# Substitutions in an antibody Fv against a Herpetosiphon DUF1905 domain-containing protein

Target sequence: MIIEITGPIWFWKGPAPWYFVTVPAEESSTIKAIAGLVTYGWGVIPAQVQIGKTRWSTSLIPKDGLYLVPIKKTIRLAEQLNEGDEVTLQLEIGE

Starting Fv, numbered sequentially along each chain: VH: EVQLVESGGGLMRPGGSLKLSCAASGFDFDDYRMSWVRQTPEKRLEWVAYISQDGSRTYYADTEKGRFTISRDNAKNTLYLQLSSLKIEDTAMYYCVRESRSSSYLEYWGQGTSVTVSS VL: DIKMTQSPSSMYASLGERVTFTCKASQDVYLFLSWFQQRPGKSPKTLIYRASKLMDGVPSRFSGSGSGQDYSLTISSLEYEDMGVYFCLQDLLKPYTFGGGTKLELK

Co-folded model of the target and the binder:
């Protein structure tokens, strides 16, 4: 399945700092339901992600009943993205 | 404005090979996932194959595994389907289909190219 | 694979009638359900995506509804140009799978 989400990039400053976009609750529930159908391992959902013209593979990270999309540095540079920017991205899940 | 034009269909014998082409225009081809869908003489629609925007990821329906190859040339705005080891049941109208960029639906259909396999 | 079942396989209706097509999935498809129209001699045309969203240029007499395993396409007032075959498709999981179609004929 492919879905489109929009949300702000935010920064996790924990022991391993990283940038994320949160998948909204409705979409997170659908992803969670699909995870059981596609026989993925615990807590890891492979995804193809696209922002603008830039596409990459990642894993969705479960957190607090939602999923997080990691936004690596090369993507942020390519799309000129900063913390707090609203982004629209497409997720492909269930291959 | 958006156009998908399939070609390369024809009459073939079983065991033969054929390469279908789909010329795309009116949109930025390398932004879109593409599929091939076929319609049998019984009018059933069957999804055949999928290819990602850069061609790095493909998926085939179980009945076509190992015999068909989907590919694309983004510099030429062209989608391909190589049909090999053709069987009589591969007789169909083959459609080039553009998927939506924002969701997983088949958005725009070409006019189709006819493949007939008979002895 | 997710099986899609359309019923009835054909139907007759008069101009101006309300027409409803049904599509049943073998499992929940979470609104990942599309509807297509195929006029005689033409390629399929996408009418509805995400169960209820109309494609641009599709007349407002078309509507989609449903959830879970059960989905419907409705034509509120049938017009002559609506004759053809109507297909549903689940686009949740590959392989994407079509229903068998429902042929709509003028009474």

All complexes described here were modeled, so the binding outcomes are predictions and not measurements.

## VH R33K+R101Q

VH R33K+R101Q was predicted to bind worse than the starting design, which remained the incumbent. In CDR-H1, K33 kept the arginine's packing against target I2 and added packing and a salt bridge with target E92. In CDR-H3, R101 had only grazed target Q90, and Q101 grazed both Q90 and I2. The contacts did not explain the decline, and neither substitution could be blamed separately.

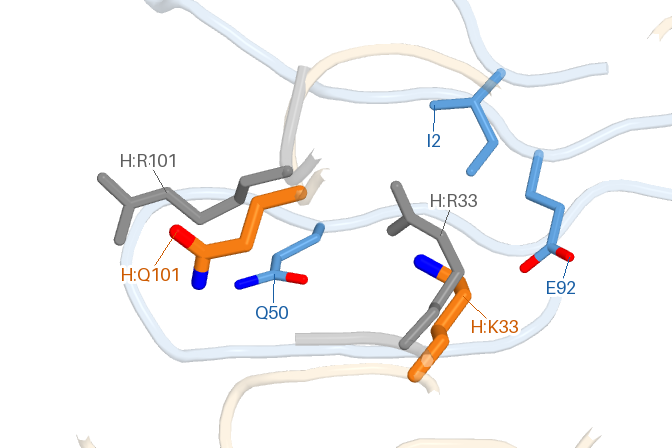
VH R33K+R101Q near target I2, Q50 and E92, with old side chains in gray, new ones in orange and target residues in blue. Dashes in these pictures mark polar contacts in a single prediction; the text follows the consensus of the predictions, so the two can differ.

## VL F32W

The predicted effect of VL F32W was negative. This CDR-L1 position packed against target M1 and I3 with either ring. Elsewhere, VH Y59 gained packing on target E95, but VH S104 lost its hydrogen bond to the backbone of target I2. The larger indole may have disturbed the fit around the target's N-terminal strand.

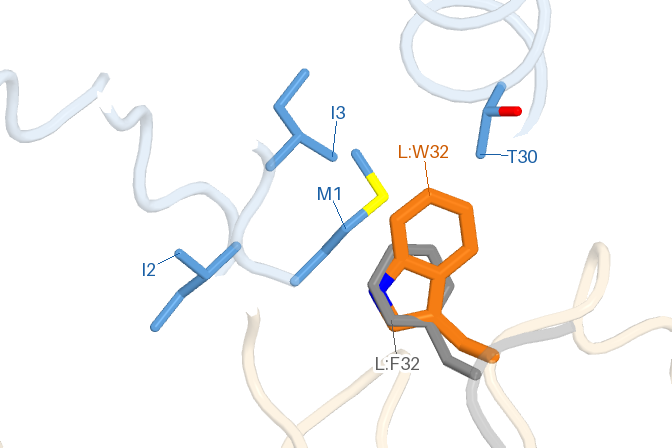
VL F32W beside target M1, I2, I3 and T30.

## VH S104R

VH S104R came out far behind in the prediction. The CDR-H3 serine had packed against target M1 and I2 and hydrogen-bonded to the I2 backbone, whereas the arginine could not be placed with confidence. A small hydroxyl side chain can approach a backbone closely, and a long, charged one probably did not fit there.

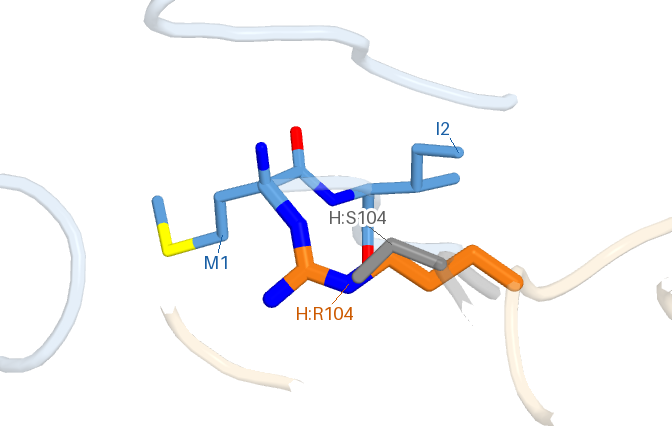
VH S104R with target M1 and I2.

## VH S103R + VL L92V

Predicted affinity was lower for VH S103R + VL L92V. In CDR-H3, R103 replaced a marginal contact with target I2 by a salt bridge to target E4. In CDR-L3, V92 kept the backbone hydrogen bond with target M1 and the packing on target I34, but no longer packed against M1. VH S102 gained packing on target Q90, while VH S104 lost its bond to the I2 backbone. The losses along the N-terminal strand may have outweighed the new charge pair.

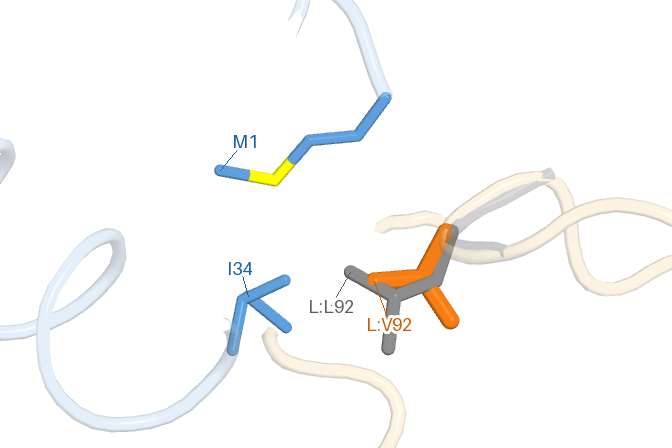
VL L92V next to target M1 and I34.

## VH E99F+R101Y

VH E99F+R101Y was predicted to improve binding and became the incumbent. Both positions lay in CDR-H3. E99 had just brushed target I2, and F99 made no persistent target contact. Y101 exchanged the arginine's faint contact with target Q90 for a hydrogen bond to target Q50. VH R33 also gained a salt bridge with target E92 and VH S102 packed on Q90, although VH S104 stopped packing on target M1.

A rigid tyrosine may have presented its polar tip to Q50 more reliably than a flexible arginine, while F99 could have reshaped the loop. Their contributions were not separated.

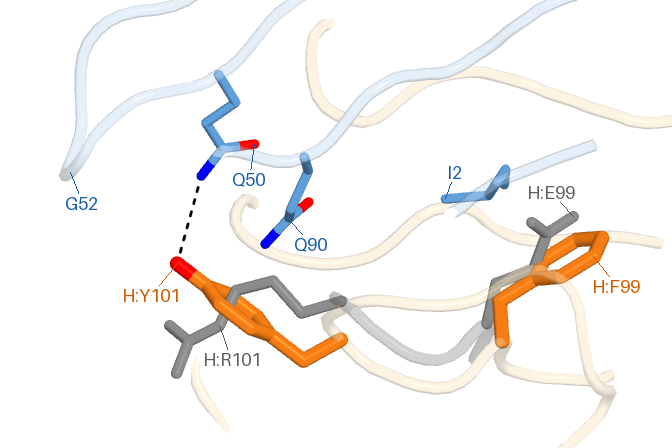
VH E99F+R101Y with target I2, Q50, G52 and Q90.

## VH R57N+Y101R

VH R57N+Y101R came out behind the new incumbent in the prediction. In CDR-H2, N57 still packed on target Q48 but traded the arginine's salt bridge with target E92 for a hydrogen bond to target R55. R101 bonded to target Q90 through its backbone and lost the tyrosine's bond to target Q50. Among other shifts, VH D30 paired with target K53, and VH R33 sat close to the like-charged R55. The lost bonds and this repulsion could each have contributed.

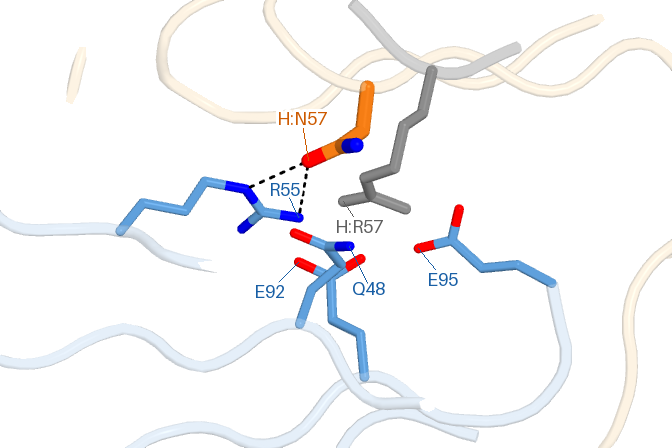
VH R57N among target Q48, R55, E92 and E95.

## VH Y101R+L106F

VH Y101R+L106F was predicted to impair binding. R101 only skimmed target Q50, G52 and Q90, without the tyrosine's hydrogen bond, and CDR-H3 position 106 had no lasting target contact with either side chain. VH D30 again gained a salt bridge to target K53, and VH S102 lost its packing on Q90. This repeated decline on restoring arginine suggested that Y101 mattered, though an indirect effect of F106 remained possible.

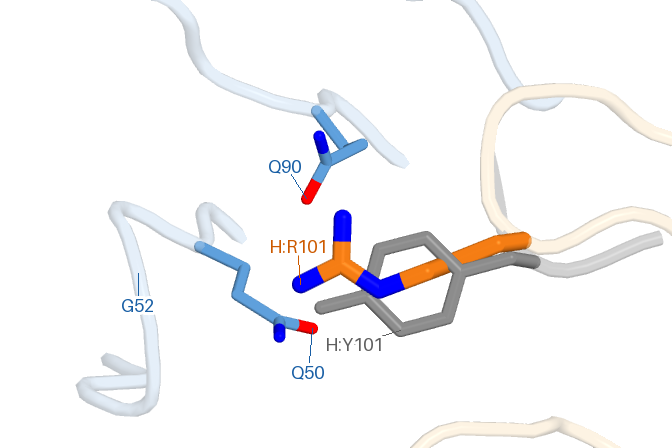
VH Y101R facing target Q50, G52 and Q90.

## VH D31E+Y50S

The prediction put VH D31E+Y50S behind the incumbent. In CDR-H1, D31 had made little contact with target R55, while the longer E31 formed salt bridges with both K53 and R55. In CDR-H2, serine was too short to keep the hydrogen bond from Y50 to target E92. Losing the tyrosine plausibly cost more than the charge pairs returned, since exposed salt bridges compete with water and often add little.

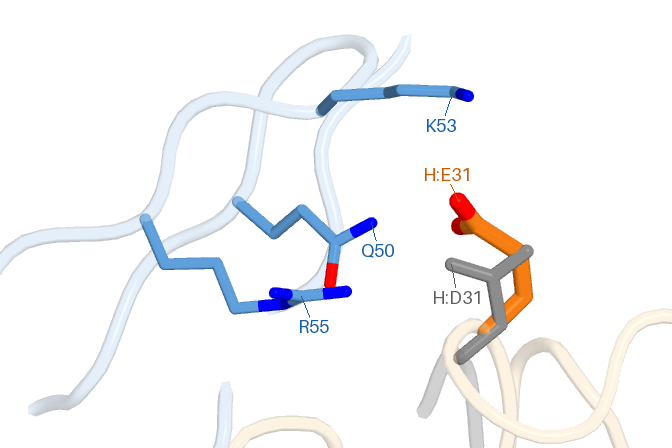
VH D31E near target Q50, K53 and R55.

## VH D31Y + VL L93F

Predicted affinity was much lower for VH D31Y + VL L93F. Y31 packed on target K53 but removed a negative charge beside that basic patch. In CDR-L3, L93 had packed on target I34, and F93 also reached L37, V38 and G94. Several other contacts appeared, including a salt bridge from VH D30 to K53, while VH S102 lost its packing on target Q90. The broader contact did not account for so large a drop; crowding against the target helix or the missing charge may have been responsible.

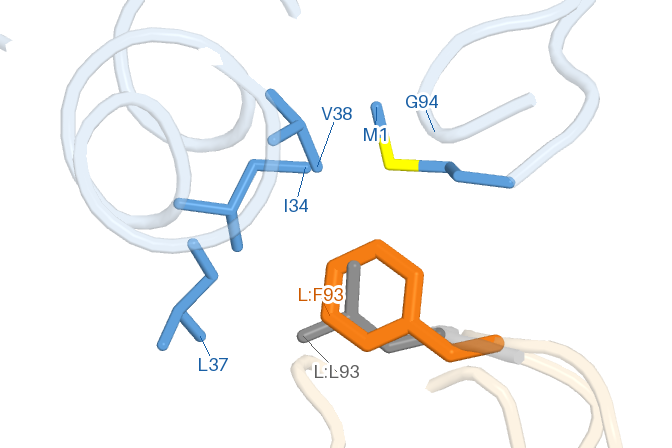
VL L93F with target M1, I34, L37, V38 and G94.

## VL L92F

VL L92F was predicted to bind worse. Phenylalanine retained the leucine's backbone hydrogen bond and packing with target M1 and added packing on target I34, so the contacts offered no clear reason. Taken with the earlier valine mutant, which carried another substitution too, the result hinted that leucine's size and shape suited this spot.

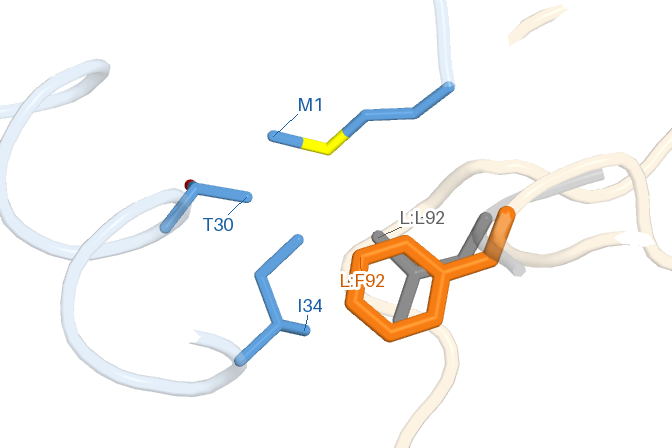
VL L92F beside target M1, T30 and I34.

## VH S100A

VH S100A came out ahead in the prediction and became the incumbent, with F99 and Y101 retained. Neither serine nor alanine at this CDR-H3 position made steady contact with the target, but nearby VH S102 gained a hydrogen bond to target E4. The benefit was probably indirect, with alanine favoring a loop conformation that positioned its neighbors well.

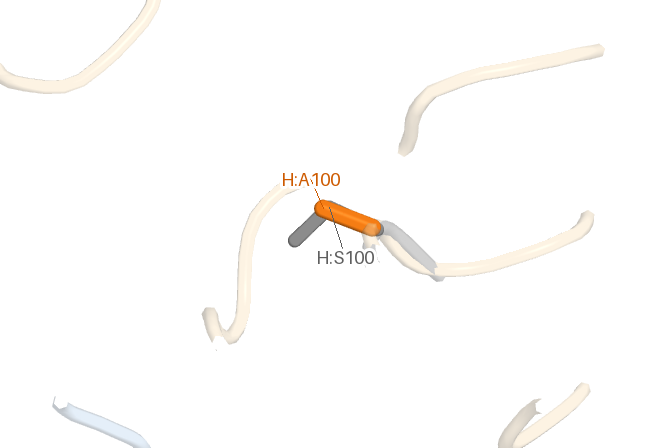
VH S100A, with no target residue close enough to be drawn.

## VH S102R

VH S102R had a strongly negative predicted effect. Serine had hydrogen-bonded to target E4 and packed on E4 and Q90. Arginine packed on E4 and formed a salt bridge with it, but left Q90. Further off, VH Y101 lost its bond to target Q50, VH D31 its salt bridge to target R55, and VH R33 its packing on target E92. The charges matched, but the extra bulk seemed to dislodge the surrounding loops.

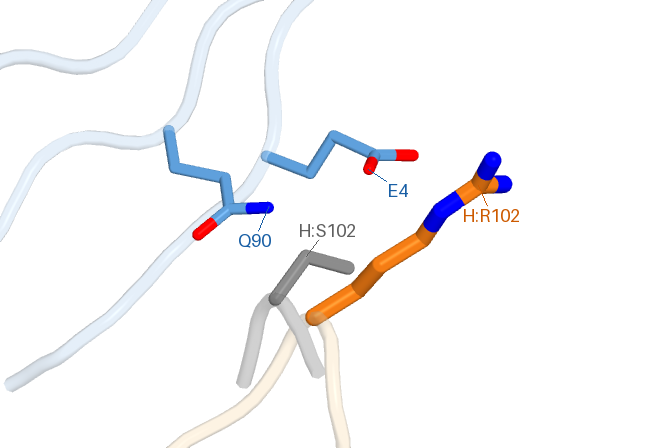
VH S102R with target E4 and Q90.

## VH S102Y

Predicted affinity was also lower with VH S102Y. Tyrosine kept the packing on target Q90 but lost both the hydrogen bond and the packing with target E4. Together with the arginine result, this suggested that the site needed a small polar residue able to engage E4 and Q90 at once.

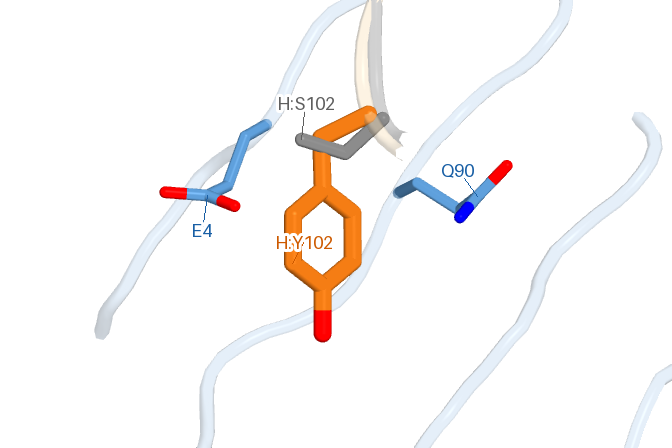
VH S102Y with target E4 and Q90.

## VH Y101I + VL F32L

VH Y101I + VL F32L was predicted to bind far worse. I101 kept the backbone hydrogen bond to target Q90 but, lacking a polar group, could not bond to target Q50. L32 packed on target M1 but no longer reached I3. VL L92 also lost its packing on M1, although VH S104 gained some, and VH D31 lost its salt bridge to target R55. Removing these aromatic rings probably loosened separate parts of the interface, in unknown proportions.

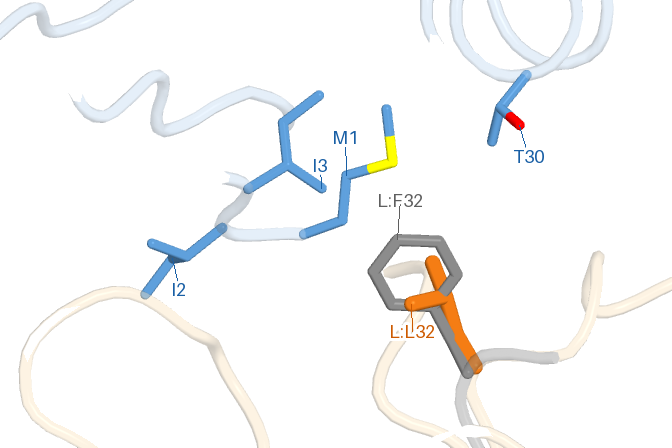
VL F32L near target M1, I2, I3 and T30.

## VH R57N

On its own, VH R57N was predicted to impair binding. In the incumbent, arginine packed on target Q48, formed a salt bridge with E92 and hydrogen-bonded to the backbone of G94 and E95. Asparagine made only glancing contact with Q48 and E95, and VH D30 and D31 lost their bonds to target R55. Arginine's reach and charge apparently helped secure the acidic C-terminal end, consistent with the earlier mutant containing N57.

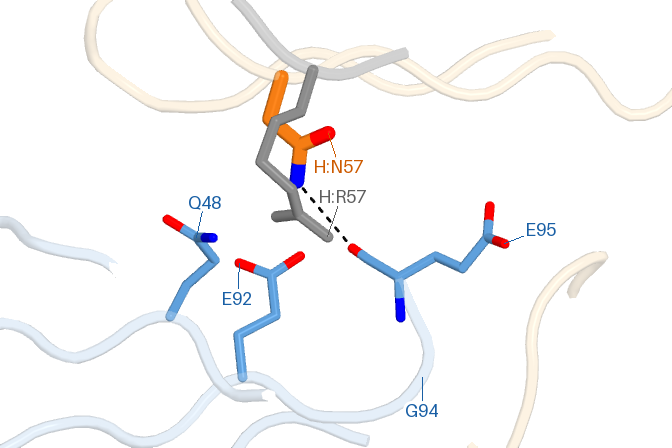
VH R57N with target Q48, E92, G94 and E95.

## VH R33L+Y50F

The prediction placed VH R33L+Y50F far behind the incumbent. R33 had packed on target I2 and E92, hydrogen-bonded to Q90 and formed a salt bridge with E92, whereas L33 merely brushed I2. F50 lacked the hydroxyl through which tyrosine had bonded to E92. VH Y101 also lost its backbone bond to Q90. Leaving the E92 carboxylate beside nonpolar groups was a likely cause, although the substitutions were not tested apart.

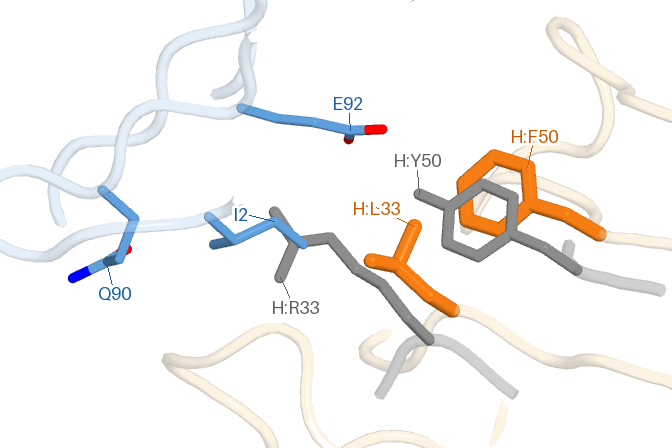
VH R33L+Y50F around target I2, Q90 and E92.

## The best design

The best design carried VH E99F+S100A+R101Y, all in CDR-H3, with VL unchanged. It was predicted to bind far better than the starting Fv, and its interface was modeled with confidence.

Final Fv: VH: EVQLVESGGGLMRPGGSLKLSCAASGFDFDDYRMSWVRQTPEKRLEWVAYISQDGSRTYYADTEKGRFTISRDNAKNTLYLQLSSLKIEDTAMYYCVRFAYSSSYLEYWGQGTSVTVSS VL: DIKMTQSPSSMYASLGERVTFTCKASQDVYLFLSWFQQRPGKSPKTLIYRASKLMDGVPSRFSGSGSGQDYSLTISSLEYEDMGVYFCLQDLLKPYTFGGGTKLELK

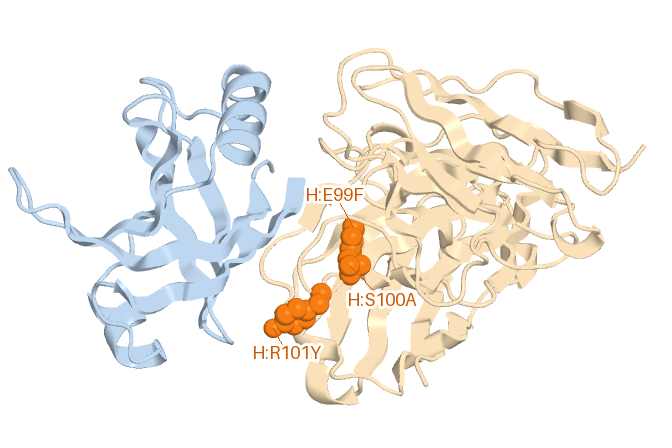
The whole final complex, with the target in pale blue, the binder in pale orange and side chains that differ from the start as orange spheres.

## What this target wants from a binder

The predictions favored surrounding target E92 with positive charges and hydrogen-bond donors, supplied by VH R33, Y50 and R57 and VL K94. On the neighboring surface, VH Y101 and Q53 bonded to target Q50, and acidic VH D31 faced target K53 and R55.

Along the target's N-terminal strand, the models preferred small polar residues at VH S102 and S104, which bonded to target E4 and the I2 backbone. Target M1, I3 and I34 were suited by moderately sized hydrophobic side chains at VL F32, L92 and L93. Within CDR-H3, the favored design had F99 and A100, which probably acted through loop shape.

The predictions argued against stripping polar partners from target E92 or Q50, putting bulky residues at VH 102 or 104, and enlarging the VL hydrophobic residues. An added salt bridge or wider packing was not enough to raise predicted affinity, particularly when existing hydrogen bonds were lost in exchange.